# Designing a minibinder for a zinc-ribbon protein from Methanosphaera cuniculi

A phenylalanine, the first of an adjacent pair, stands out in the greasy helical region of our target, a zinc-ribbon domain-containing protein from Methanosphaera cuniculi. Everything said here about structure and binding comes from computer prediction, not measurement.

The target sequence: MKCPKCQTENKENVTQCKKCGTKLIIESPKNKYYALGISIVLGFFTLCGAGQLYLNQFKRAAIEIIIGLVSYGLTLLGGYVSEIFNLLLVIWYIYTCYDTYKCAEAINEDKPLPKLLGTNIQ

The starting minibinder, 64 residues long: QRVRAADDPASYEEYLRRQRLQPVMMRLVFEFGRRQAAFIIEHDIRHPGENGGFFARFLRTLLA

Predicted structure:
Amino acid sequence: MKCPKCQTENKENVTQCKKCGTKLIIESPKNKYYALGISIVLGFFTLCGAGQLYLNQFKRAAIEIIIGLVSYGLTLLGGYVSEIFNLLLVIWYIYTCYDTYKCAEAINEDKPLPKLLGTNIQ
Amino acid sequence: QRVRAADDPASYEEYLRRQRLQPVMMRLVFEFGRRQAAFIIEHDIRHPGENGGFFARFLRTLLA
């Protein structure tokens, strides 16, 4: 592989260019269907957006999973609260599956991640 | 696969941290998912016919 700074040919998967000493970051493409599939399966068990962990988006995953878990917990209270949060949980599940897929696309295209609820997540 | 030069030492350390954490986080989330699935099923057994299980509530919401 070539060093992107000095164009020196290096062995595959080295951590540092042998000539200029620059640390090398190796980015492999992510399978967007694996990311989506993980969010679909684990989101069904209330871990919404778990596919974001496959994408190394740990903060985004934490936010999506926590909101899903809190919403599920509120469905256990019964009554009017349970019905409202059951609907919100379904909407959140669908949204986080879509968000996972779009994040995977953005990562593979080397583009900025889409906003989460209008907010940029680092 | 792409190769790029690290912008600074902090960004390289963050890259390494994410590489080390990702497989650990995946193992933890699948284990937690297994435990969450068991909790949901157990709750449905203890409270049959109330609001139904998460699966029944999910389907009822989508089909309503």

That phenylalanine is the target's F44. The binder lays two helices across the surrounding surface, while its short opening strand pairs with a target strand. Every substitution is made in the binder and compared with the running best.

## Round 1: F54D

Can a charged aspartate replace a phenylalanine in the second helix?

Result: F54D is about as likely to bind, by the model, and is not kept. F54 rests against target L89, whereas aspartate finds no lasting partner. In this starting design, the ring apparently contributes little.

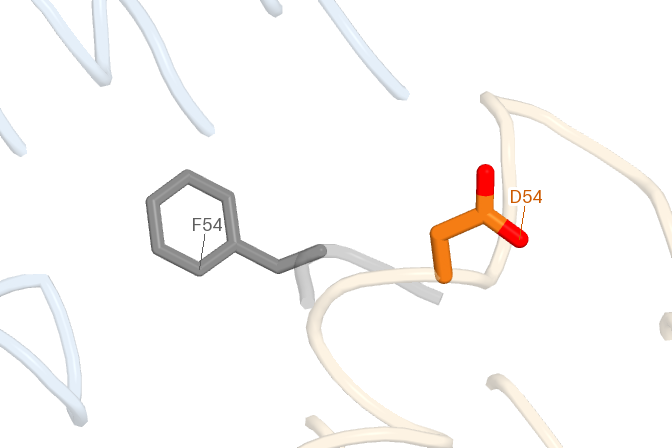
F54D, with the old binder overlaid on the new pose, the old side chain gray and the new one orange; target residues, blue in close-ups, are too distant to appear here. Each close-up shows one of several predicted models, with close polar atoms joined by dashes; the description keeps to bonds found in a majority of the models.

## Round 2: Q36H

What does histidine offer over glutamine in the first helix?

Result: By the model, Q36H is more likely to bind, and it becomes the running best. Glutamine hydrogen-bonds to target T46. Histidine keeps that bond, adds one to the backbone of target F45, and nestles against L47, L69 and Y72. A flat ring with polar nitrogens plausibly suits a spot that offers both hydrogen bonds and greasy walls.

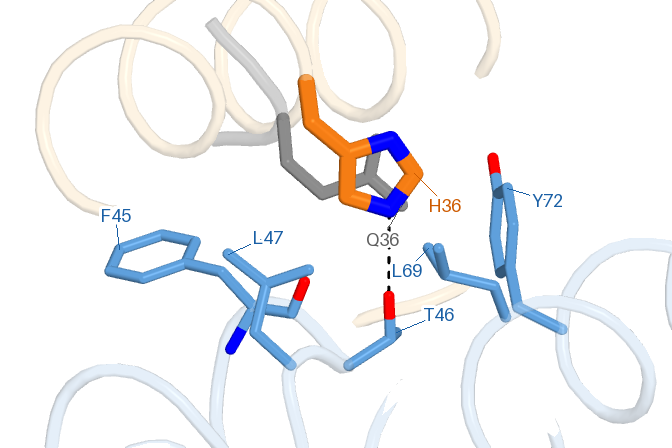
Q36H with target F45, T46, L47, L69 and Y72.

## Round 3: R2W

What if the strand's first arginine becomes tryptophan?

Result: The predicted likelihood of binding holds steady, so R2 stays. Tryptophan trades arginine's contacts with target D110 and the N108 backbone for packing against E27, P29 and N108. Backbone pairing with E27 survives, and may matter more than the side chain.

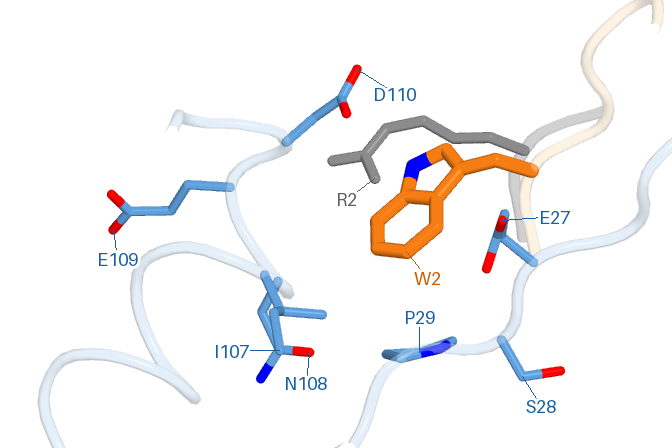
R2W with target E27, P29, N108 and D110.

## Round 4: F55M

How does flexible methionine compare with a rigid ring in the second helix?

Result: F55M is more likely to bind, by the model, making Q36H/F55M the running best. Phenylalanine touches target F44 and F45, methionine only F44. Meanwhile binder F54 reaches target T75, and binder F30 regains target I38. Perhaps the slimmer side chain lets its neighbours settle, since its own contacts do not explain the gain.

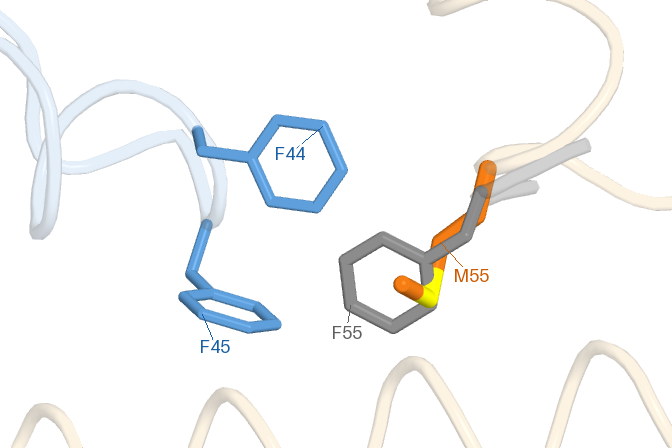
F55M with target F44 and F45.

## Round 5: Y12F

Does this first-helix tyrosine need its hydroxyl?

Result: The model finds binding about equally likely, and Y12 remains. Tyrosine lies against target K23 and I25, phenylalanine against K23 and T15. Binder R2 loses its bonds to the target's I107 and N108 backbone, at no evident cost. Either ring seems adequate.

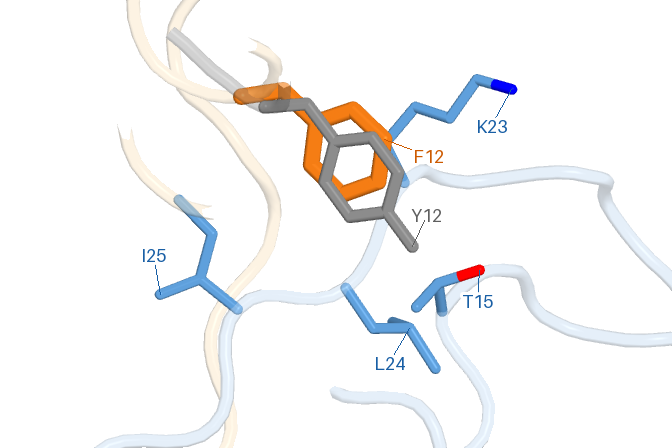
Y12F with target T15, K23 and I25.

## Round 6: Y15V

Can the next tyrosine shrink to valine?

Result: Y15V is neither more nor less likely to bind, by the model, and is set aside. Valine still meets target I25 but cannot make tyrosine's hydrogen bond to the I26 backbone. Binder Q19 picks up that bond, which may compensate.

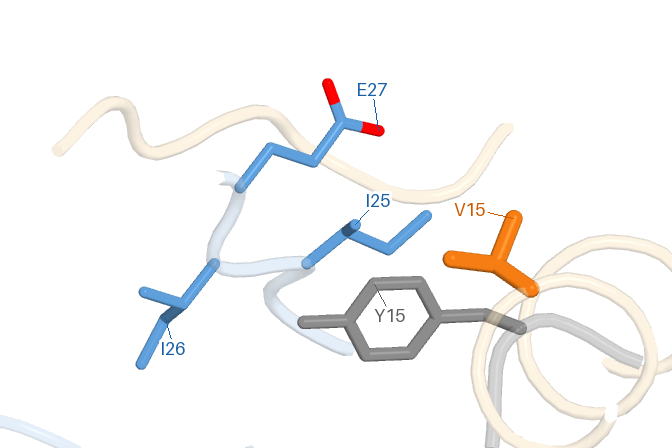
Y15V with target I25 and I26.

## Round 7: F58L

Can leucine stand in for the binder's F58, in the second helix?

Result: Binding becomes much less likely, by the model, so F58 stays. The ring sits among target F44, L89, V90 and Y93. Leucine loses L89, and nearby, binder T61 loses its hydrogen bond to target N86. The smaller side chain probably underfills the pocket.

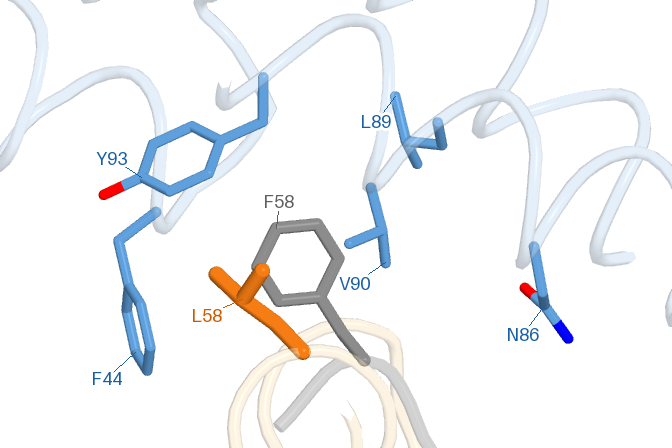
F58L with target F44, N86, L89, V90 and Y93.

## Round 8: I40Y

What happens when a first-helix isoleucine grows into tyrosine?

Result: The model makes I40Y far less likely to bind, and it is dropped. Both residues touch target F45 and Y72, but binder H36 now loses target L47, and binder F32 loses target L69. The larger ring may crowd the helix out of position.

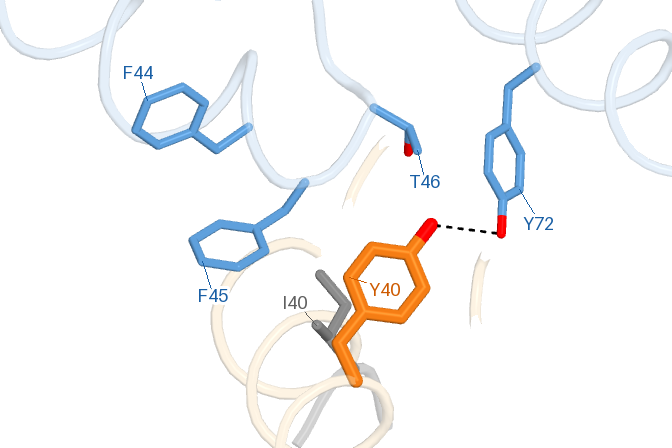
I40Y, with the old binder overlaid on the new pose, beside target F44, F45, T46 and Y72.

## Round 9: F54M

Returning to position 54, how does methionine fare?

Result: F54M is much less likely to bind, by the model, and is discarded. In the running best, F54 spans target T46, Y72, T75 and L89, while methionine reaches only F44. Why was aspartate tolerated earlier? The ring then touched only L89, so it has probably gained importance since Q36H and F55M.

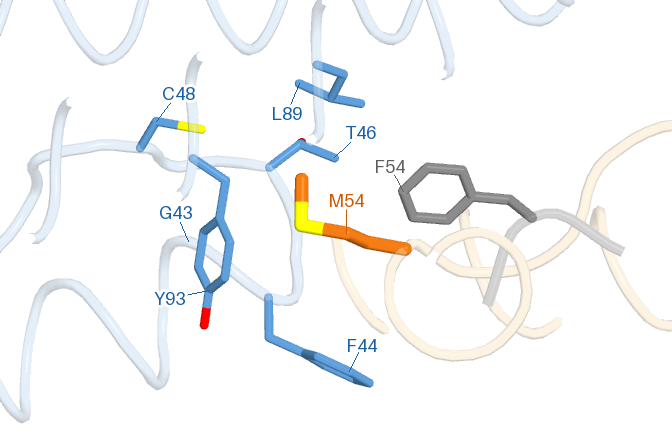
F54M, with the old binder overlaid on the new pose, beside target F44, T46 and L89.

## Round 10: L62F

What does a larger hydrophobic residue do near the end of the second helix?

Result: Predicted binding is less likely, so L62 is retained. Leucine and phenylalanine both meet target V90, Y93 and I94. The extra bulk finds no new partner, but the contacts do not clearly explain the decline.

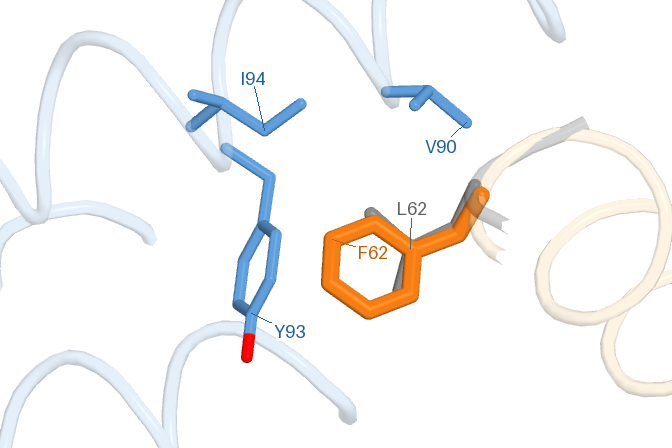
L62F with target V90, Y93 and I94.

## Round 11: R57G

Can a second-helix arginine lose its whole side chain?

Result: By the model, the chance of binding barely moves, and R57 stays. Its hydrogen bond to target S82 disappears, while the binder's backbone at positions 57 and 58 bonds to target N86. These new bonds may offset the loss.

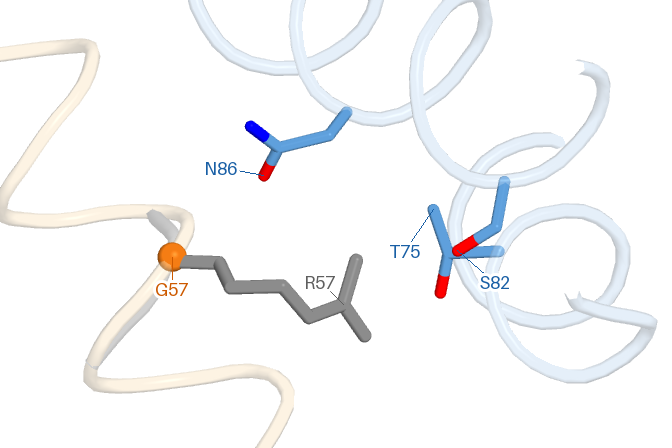
R57G with target T75, S82 and N86.

## Round 12: F58Y

What if the binder's F58 gains a hydroxyl?

Result: F58Y is less likely to bind, by the model, and is not carried forward. Tyrosine keeps the packing against target F44, L89, V90 and Y93, and adds a hydrogen bond to the G43 backbone. That bond may not repay the cost of burying a polar group in a greasy pocket.

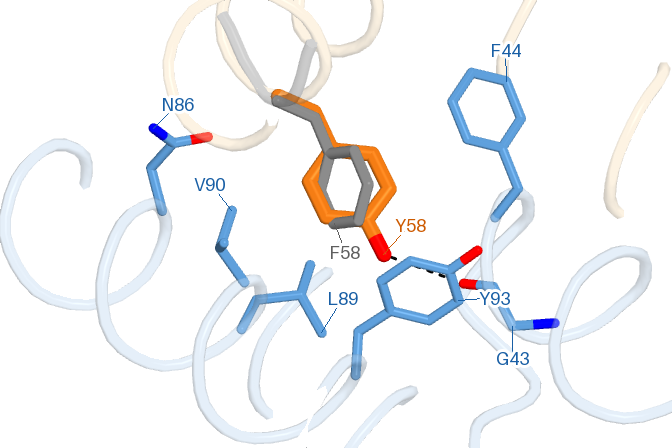
F58Y with target G43, F44, L89, V90 and Y93.

## Round 13: L59R

How does arginine fare in place of the neighbouring leucine?

Result: The model rates binding less likely, and L59 remains. Leucine leans on target F44, whereas arginine makes no persistent contact. A charged side chain is presumably a poor cover for that aromatic ring.

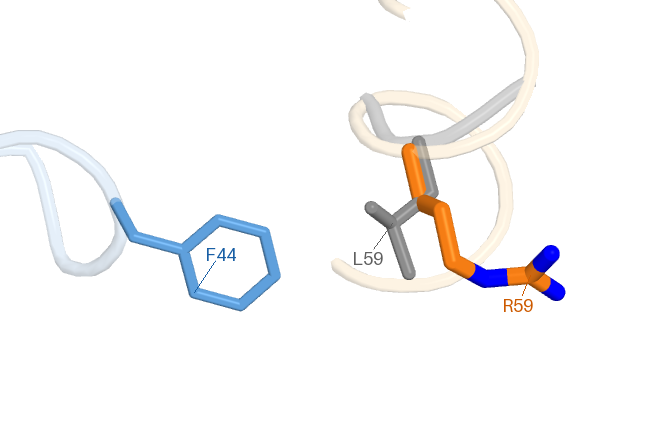
L59R with target F44.

## Round 14: L21V

Can a first-helix leucine be shortened to valine?

Result: L21V is about as likely to bind, by the model, so the running best stands. Both side chains touch the target's own F58, suggesting that a small hydrophobic residue suffices.

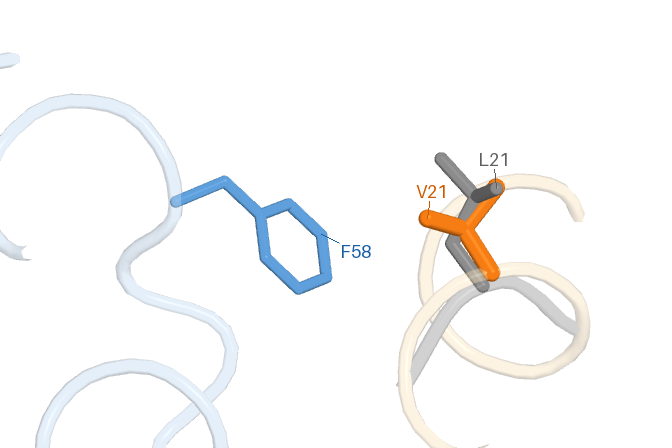
L21V with target F58.

## Round 15: F30M

What about methionine for phenylalanine in the middle of the first helix?

Result: The predicted chance of binding is essentially unchanged, and F30 stays. Methionine keeps target L42 but lets go of I38. Binder M26 also loses I38, and binder V29 loses L42, so this patch seems to tolerate looser packing.

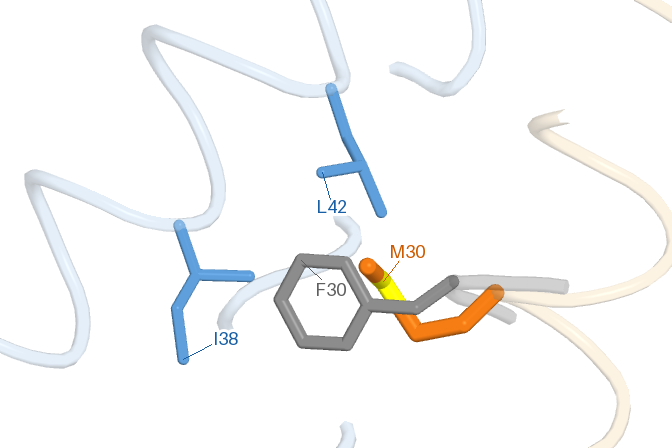
F30M with target I38 and L42.

## Round 16: T61V

What if a second-helix threonine becomes valine, similar in shape but nonpolar?

Result: By the model, T61V is far less likely to bind, and it is dropped. Threonine hydrogen-bonds to target N86 and touches L87 and V90, while valine keeps only V90. Binder R57 now bonds to N86, but binder F54 loses target T46 and Y72. The hydroxyl probably helps position the helix.

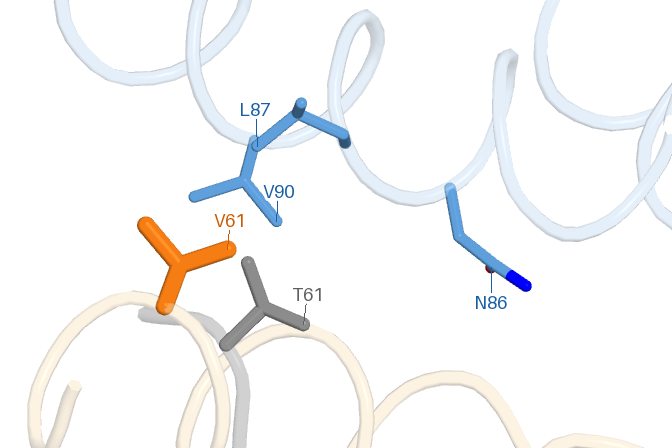
T61V with target N86, L87 and V90.

## Round 17: F58V

How does valine fare at the binder's position 58?

Result: F58V is much less likely to bind, by the model, and phenylalanine stays. Valine retains target F44 but loses L89, V90 and Y93. As with leucine, the bond between binder T61 and target N86 vanishes. Alongside F58L and F58Y, this suggests a pocket suited to a full, nonpolar ring.

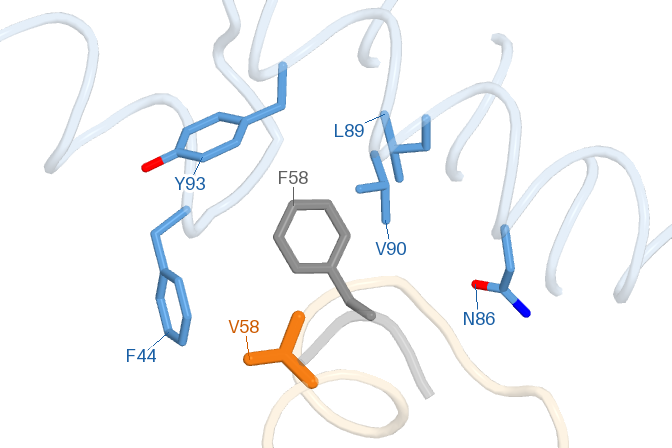
F58V with target F44, N86, L89, V90 and Y93.

## What does this target want from a binder?

The overall best is Q36H/F55M. By the model, it is far more likely to bind than the starting design, and its interface is predicted with confidence.

The final sequence: QRVRAADDPASYEEYLRRQRLQPVMMRLVFEFGRRHAAFIIEHDIRHPGENGGFMARFLRTLLA

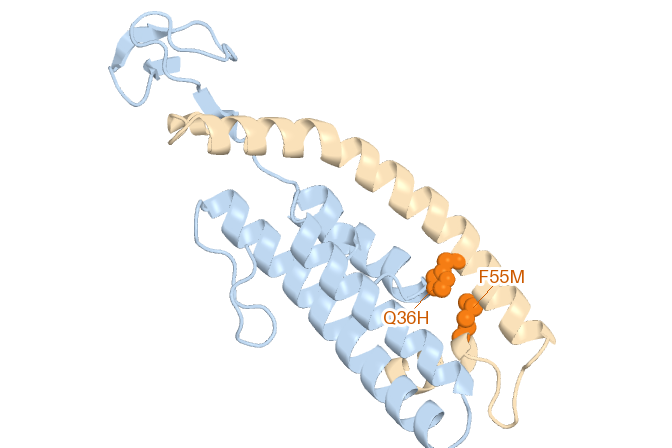
The final complex, with the target pale blue, the binder pale orange, and the side chains of H36 and M55 as orange spheres.

The predictions favor a closely fitted second helix. Binder position 58 wants phenylalanine among target F44, L89, V90 and Y93, and position 54 wants its ring against target T46, Y72, T75 and L89. Methionine at 55 and leucine at 59 cover target F44, while leucine at 62 meets target V90, Y93 and I94.

Polar groups are favored at particular spots: histidine at binder position 36 for target T46 and the F45 backbone, and threonine at 61 for target N86. The binder's strand pairs with the target through its backbone, and positions 2, 12, 15, 21, 30 and 57 each tolerate the substitution tried.

The predictions argue against bulky rings at binder positions 40 and 62, methionine at 54, a smaller or more polar residue at 58, arginine at 59, and removing the hydroxyl at 61.